Side-chain replacements in a minibinder for a histidine-containing phosphotransfer protein

The target is a histidine-containing phosphotransfer protein from Anisodus tanguticus, possibly just one domain of it.

Target sequence: MDKSALKQQQFDRIKSLEDEGLVDCYFRLSYSMKEDHGPSFFLDLVLNFLHDARTVMQHMATALESPVVNFDVLNGHCIKLKGGSSCIGACKIAKECYVFIRAIDNKSKDGCLQALRNIKREYHDLQSKLESVIQLEKEIVTAESSKS

Starting binder, a 93-residue minibinder: SREELFNDPKVQRYIRELKRIFRDFARSPGGSSPANIKGAATIWQYAMQVLAGDTDREEVEDLKQRIREVAEANPALAGLAKKVIALIDRFMQ

Predicted starting complex, target first:
């Protein structure tokens, strides 16, 4: 598949994610950065987000397993996830982060557990659908470096 | 709404200036190195989190410190980090 067809296929996949509401205009901004900023910049943005979000979710889960729940620690973790999600345009994850914050405000461990479960579900749904976008970007990067 | 925030003229000016800073870095001698691109992506992500709409000053200071730490770990990013922090400071005025 040539470079032009790969880029069109990737654009269509991103459009589909936007239409489903999984990503918003900030994701399109992130995608636009590839035009001026090295062959792997967009890949690094997406992969950094997926890695960091997974790490923060693990920290949130660990903090909720503590005998005495420290809501300040949870708040710190959730703010990081909210910020990263908002930045990349992962709007459904960001929305669930606000639900988590409201549960923190209410000092509700059960509310936090429910919100974290929803955050994980939205994360895995987005990660699954981004796999094809990531794979296409790798193929586009390879095609661009082949001197064709 | 997030789209309304994104379209705010002040936010658009910040994004435009941020893109210019990163374009200049990408065109510099170190800008094509994979390690430098990785660090630049991290700095971009911290700089974009400033735009979250409900990011308070304490969070902004933390983001700036994280940007400094990226540059401390990779001196090739010092110029980029300095310009991004200056932009953040102008945005927060």
């Amino acid at each position: 598949m040539d470079k032009s067809a790969l880029k069109q296929q990737q654009f269509d996949r991103i459009k589909s994610l936007e239409d489903e509401g999984l990503v918003d205009c900030y994701f399109r901004l992130s995608y636009s950065m590839k035009e001026d900023h090295g062959p792997s910049f967009f890949l690094d943005l997406v992969l950094n987000f997926l890695h960091d979000a997974r790490t923060v979710m693990q920290h949130m889960a660990t903090a909720l397993e503590s005998p005495v729940v420290n809501f300040d620690v949870l708040n710190g973790h959730c703010i990081k996830l909210k910020g990263g999600s908002s930045c990349i345009g992962a709007c459904k994850i960001a929305k669930e982060c606000y639900v988590f914050i409201r549960a923190i405000d209410n000092k509700s461990k059960d509310g936090c557990l429910q919100a974290l479960r929803n955050i994980k579900r939205e994360y895995h749904d987005l990660q699954s659908k981004l796999e094809s976008v990531i794979q296409l970007e790798k193929e586009i990067v390879t095609a661009e470096s082949s001197k064709s | 709404s997030r789209e309304e925030l994104f379209n705010d003229p002040k936010v658009q000016r910040y994004i435009r200036e941020l893109k210019r800073i990163f374009r200049d870095f990408a065109r510099s001698p170190g800008g094509s190195s994979p390690a430098n691109i990785k660090g630049a992506a991290t700095i971009w992500q911290y700089a974009m989190q400033v735009l979250a709409g409900d990011t308070d000053r304490e969070e902004v200071e933390d983001l700036k410190q994280r940007i400094r730490e990226v540059a401390e770990a990779n001196p090739a990013l010092a110029g980029l980090a300095k310009k991004v922090i200056a932009l953040i400071d102008r945005f927060m005025q």

The site is mostly helical. On the target, Y26, L29, M33, F41, L45 and C87 offer a hydrophobic surface, G83 and G84 a flat stretch, and D24, D36, H37, D44, N48 and K82 polar partners. All structures here, and every gain, loss or tie, are computed rather than measured. Each candidate is made from, and compared with, the best design so far, which I call the baseline.

The first candidate carries K19M and I37L, which are predicted to make it a looser binder than the starting design. In binder helix 2, methionine lies against target L29 and M33 just as lysine does. In helix 3, however, leucine only grazes target F41, where isoleucine rests firmly. Poorer packing may be the cost, though either replacement could be responsible. The starting design remains the baseline.

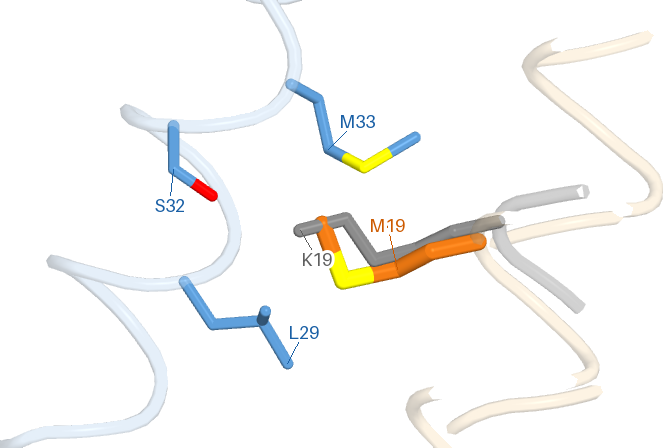
K19M beside target L29, S32 and M33, with the old side chain gray, the new one orange and target residues blue. Each close-up shows one of several predicted models, with close polar atoms joined by dashes; the text counts only contacts that most of the models share.

With R2N and E59R, predicted binding strength is higher than for the baseline. In binder helix 1, asparagine trades arginine's salt bridge to target D24 for a hydrogen bond, keeps touching Y26 and gives up S86. R59, in helix 4, merely brushes target K80. These contacts don't explain the gain, but both replacements are carried forward.

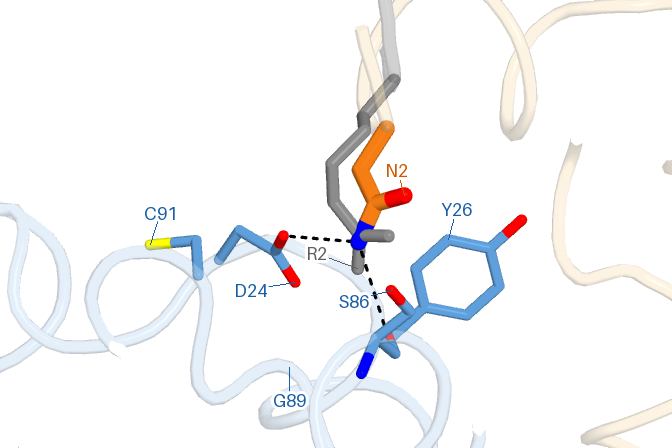
R2N with target D24, Y26 and S86.

The E3N and A41L pair seems to hurt predicted binding badly. Binder N3 finds a hydrogen bond to the backbone of target C25, and L41 adds target D44 to alanine's contacts with F41 and L45. Meanwhile, binder F22 and I37 both come off target F41. My inference is that leucine is too bulky here and props the surfaces apart. The pair is dropped.

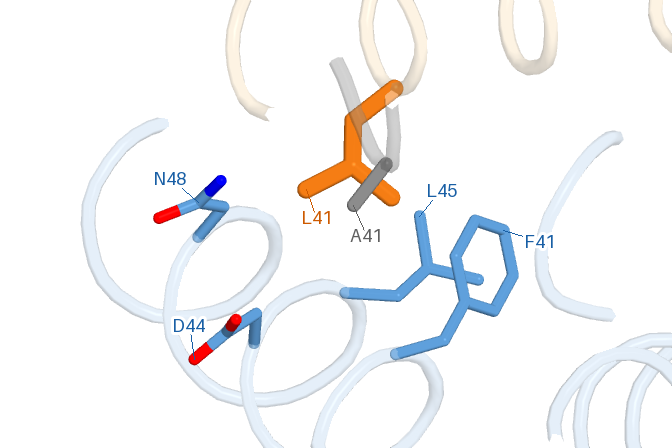
A41L with target F41, D44, L45 and N48.

If the binder is given F22V and I37H, it is predicted to bind worse. The smaller V22 still reaches target H37 and F41. The new histidine keeps touching F41 and hydrogen bonds to target S40, D44 and the H37 backbone. Polar groups must shed water to make such bonds, so these may not repay the loss of hydrophobic bulk. The baseline stays.

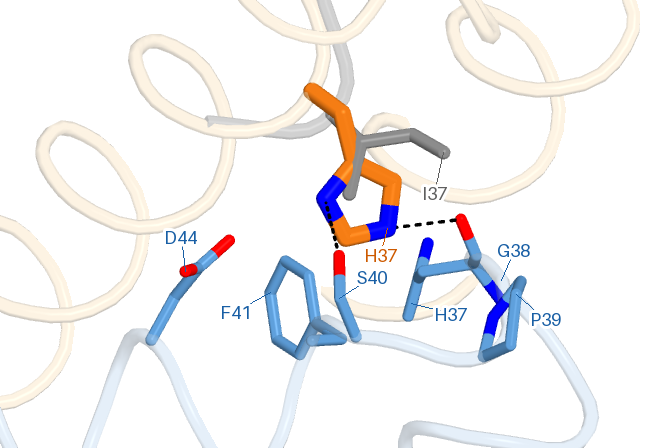
I37H with target H37, S40, F41 and D44.

The variant with Q49D and A52R, both in helix 3, is expected to bind far less tightly. Binder Q49 lies across target G83, G84 and C87, which the shorter aspartate hardly reaches. R52 touches target G83 and hydrogen bonds to the I79 backbone, while binder Q45 loses its bond to target N48. Two new charges may be poorly suited to this uncharged patch, and neither is kept.

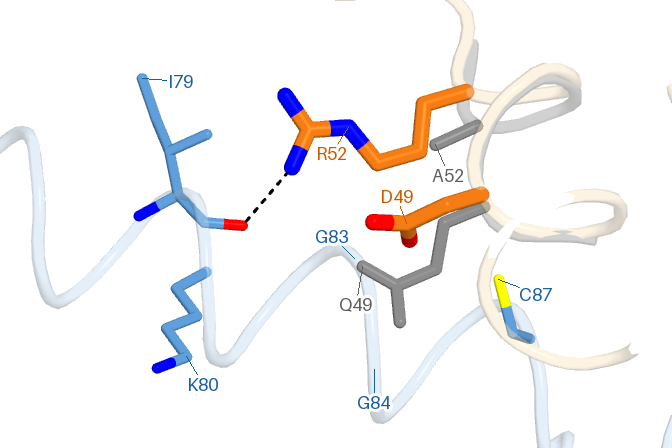
Q49D and A52R with target I79, G83, G84 and C87.

What F22M and I37V do to predicted binding is strengthen it. The partners are unchanged: binder residue 22 meets target H37 and F41, and residue 37 meets F41. Flexible methionine and compact valine may simply fit around that ring better, although the contacts don't show why. This becomes the baseline.

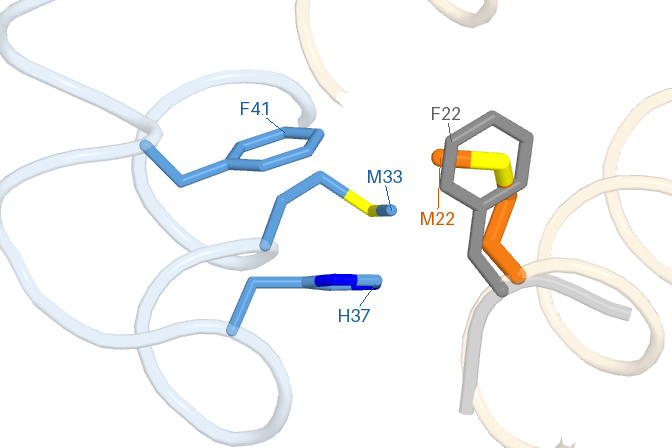
F22M with target M33, H37 and F41.

N2L together with M22F is predicted to make a looser binder. Leucine cannot make asparagine's side-chain hydrogen bonds, and binder residue 2 leaves target D24, Y26 and S86 for R28 and L29. The restored F22 sits against target H37 and F41. Losing the polar attachment of helix 1 may contribute, and the pair is set aside.

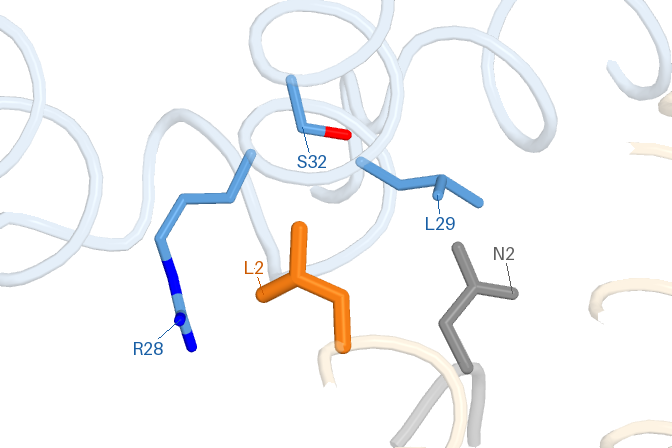
N2L with target R28, L29 and S32, the old binder laid onto the new pose.

For N2R with M22F, predicted binding strength is also below the baseline. Binder R2 recovers its salt bridge to target D24 and its packing against S86, while F22 keeps methionine's partners. So a salt bridge is no guarantee of improvement. M22F is common to this candidate and the previous one, which casts suspicion on it without isolating it. The baseline holds.

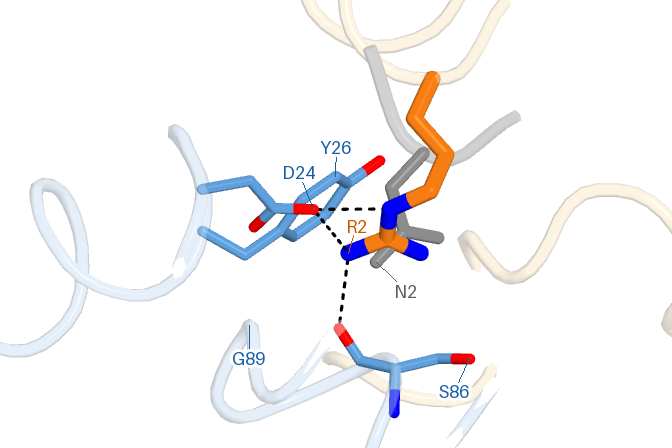
N2R with target D24, Y26 and S86.

The K19F and R59Y pair seems to do large harm to predicted binding. Binder F19 touches target L29 and M33, as lysine does, and residue 59 shifts from target K80 to I79. That does little to explain the drop, and neither is kept. Both methionine and phenylalanine at 19 appear in losing pairs, so lysine's flexible stem and charged tip may suit this spot near target D36.

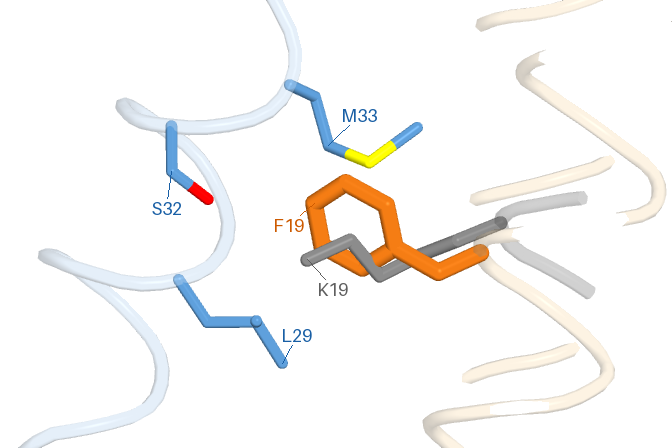
K19F with target L29, S32 and M33.

Given R23E and V37Y, the binder is expected to bind much worse. In the baseline, binder R23 forms a salt bridge with target D36, whereas glutamate puts two negative charges side by side. Tyrosine leaves valine's place on target F41 for G38 and P39, and binder K19 and A26 lose target L29 and H37, respectively. Repulsion and excess bulk are both plausible causes. The pair is dropped.

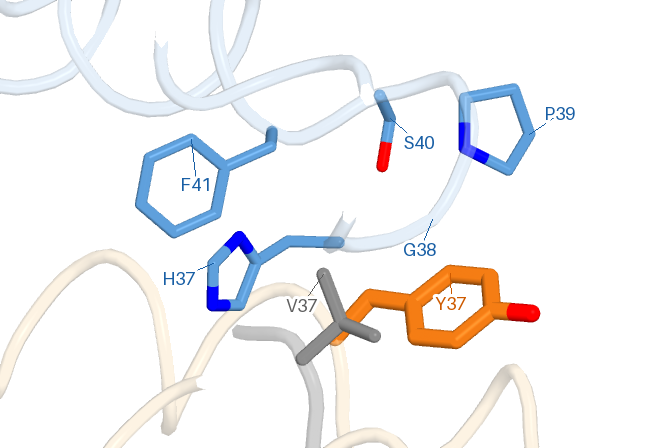
V37Y with target G38, P39 and F41.

The variant with M22Y and M48A is predicted to bind less tightly. Binder Y22 keeps target F41 but exchanges H37 for M33. In helix 3, M48 spans target Y26 and C87, while alanine scarcely reaches C87, probably leaving a gap in the hydrophobic contact. Both methionines stay.

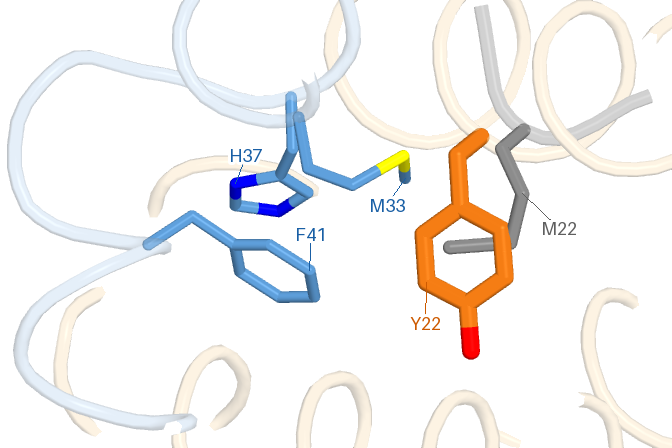
M22Y with target M33, H37 and F41.

What A26N and Q49N do to predicted binding is leave it about as it is. Binder N26, in helix 2, rests on target H37 like the alanine it replaces. N49 packs less widely than glutamine but keeps target C87 and hydrogen bonds to the G84 backbone, perhaps an even trade. The baseline is unchanged.

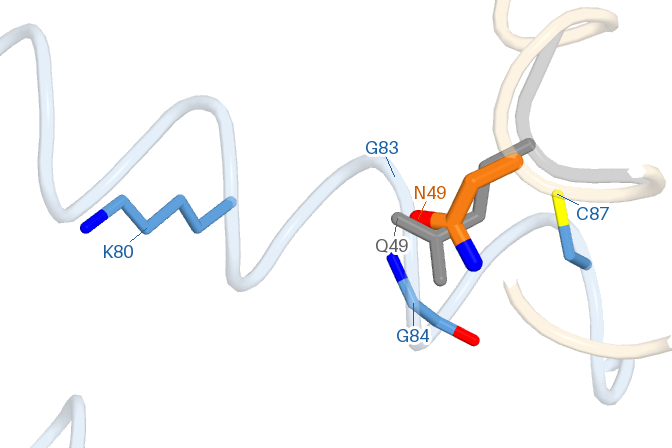
Q49N with target G83, G84 and C87.

F6Y and V37A are expected to make the binder much looser. In helix 1, tyrosine keeps phenylalanine's contacts with target C25 and Y26. Alanine at 37 all but loses target F41, and the salt bridge from binder R23 to target D36 disappears. Too little side chain at 37 is a reasonable reading, though the added hydroxyl at 6 could also matter. Neither is carried forward.

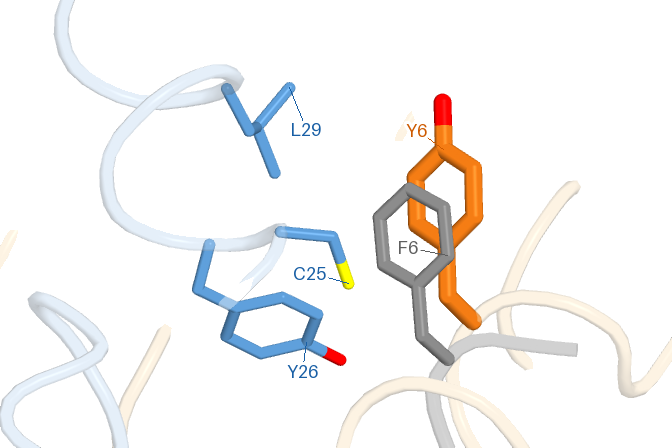
F6Y with target C25, Y26 and L29.

For Q49N with L51N, predicted binding strength is roughly level with the baseline. Binder N49 again bonds to the target G84 backbone, this time touching both G83 and C87. In helix 3, L51 has no lasting target contact and N51 only skims target Y26, so little is at stake there. The baseline stays, but this second tie suggests that position 49 accepts either amide.

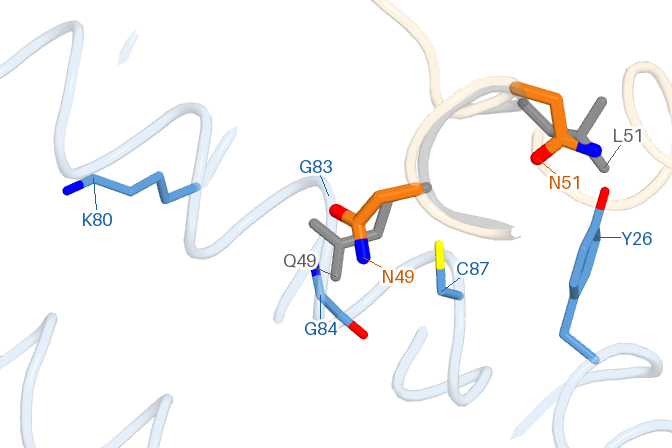
Q49N and L51N with target Y26, G83, G84 and C87.

The E3G and W44R pair seems to hurt severely, and the prediction no longer places the binder reliably. In the baseline, binder E3 hardly meets target C25, whereas W44 in helix 3 covers target L29, M33, F41 and L45. Putting a charge in place of that broad ring is the likelier cause, although glycine could also loosen helix 1. Both are discarded.

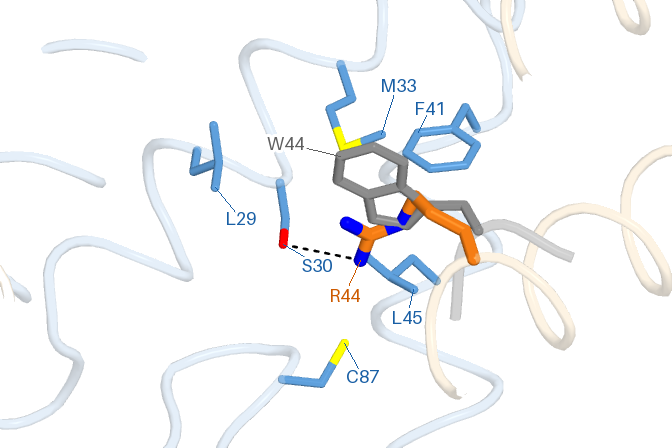
W44R with target L29, M33, F41 and L45.

If the binder is given K38R and A52F, both in helix 3, it is predicted to bind better. Residue 38 only brushes target D44 either way. Alanine at 52 barely reaches target G83, but phenylalanine settles against Y26, S86 and C87. Binder N2 also trades its bond to target D24 for bonds to Y26 and S86. The added hydrophobic packing is the natural explanation, and fits the poor showing of the pair containing R52, though F52 is never tested alone. Both replacements join the baseline.

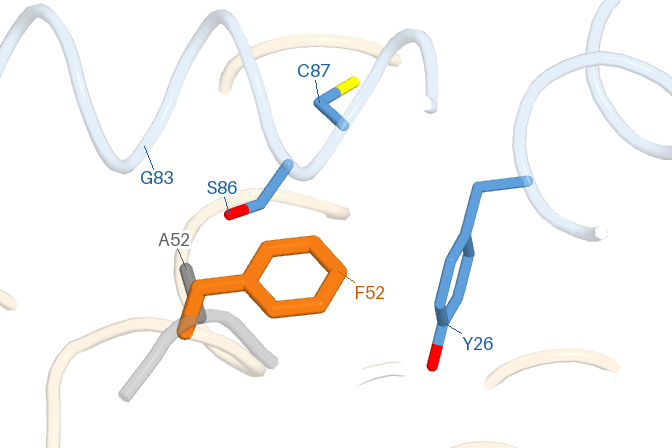
A52F with target Y26, G83, S86 and C87.

The variant with A26D and R38Q is expected to bind about as tightly as this new baseline. Binder D26 still touches target H37, although binder M22 loses that contact, and Q38 stays as distant from target D44 as arginine. Both positions look peripheral enough to tolerate a change of charge. The baseline is retained.

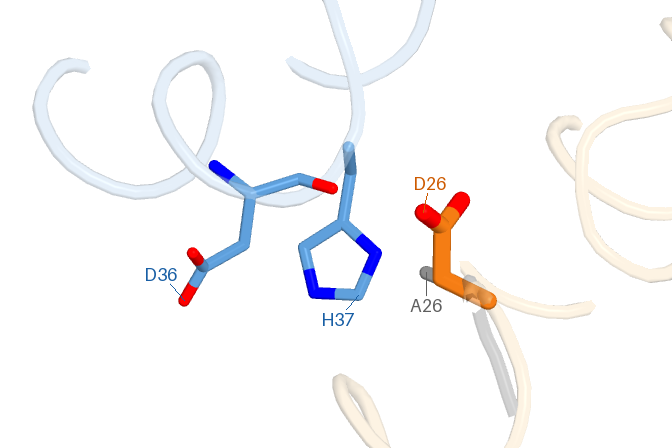
A26D with target D36 and H37.

What L5I and A41S do to predicted binding is leave it essentially unchanged. Binder residue 5, in helix 1, only grazes target Y26 in either form. Serine keeps alanine's contacts with target F41 and L45, consistent with 41 needing a small residue. Binder R23 loses its salt bridge and Q45 its hydrogen bonds at no evident net cost, so those links may be secondary. Neither replacement is adopted.

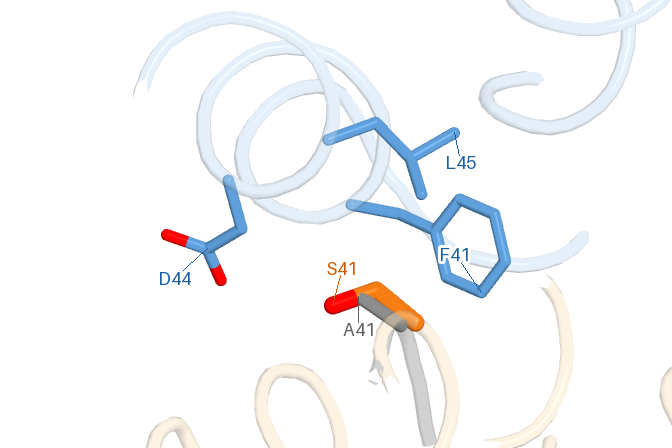
A41S with target F41, D44 and L45.

The best design overall is therefore the K38R and A52F candidate, which also inherits R2N, E59R, F22M and I37V. It is predicted to bind far better than the starting design, with a confidently modelled interface.

Final sequence: SNEELFNDPKVQRYIRELKRIMRDFARSPGGSSPANVRGAATIWQYAMQVLFGDTDRERVEDLKQRIREVAEANPALAGLAKKVIALIDRFMQ

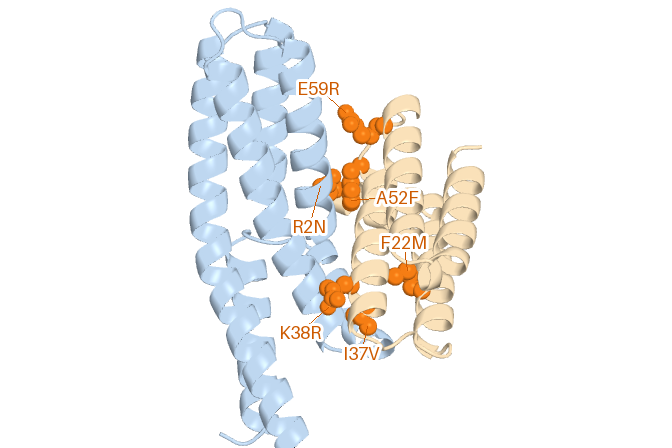
The whole final complex, with the target pale blue, the binder pale orange and side chains that differ from the start as orange spheres.

The predictions favor a binder that covers this target's hydrophobic surface with well-sized side chains, with the caveat that every replacement is tested in a pair. Binder W44 lies at the center, over target L29, M33, F41 and L45, while M48 and F52 cover target Y26 and C87. Around target F41, the preferred set is flexible methionine at binder 22, valine at 37 and a small residue, alanine or serine, at 41.

At the edges, the predictions favor binder N2 and F6 beside target Y26, K19 over target L29 and M33, R23 facing target D36, and a neutral amide at 49 against the target's glycines. Binder positions 5, 26, 38 and 51 appear more forgiving. The predictions argue against charge at 44, 49 or 52, an acid at 23, bulk at 41, alanine at 37 or 48, and large rings at 19, 22 or 37. Extra hydrogen bonds or salt bridges are not enough to improve predicted binding when the packing suffers.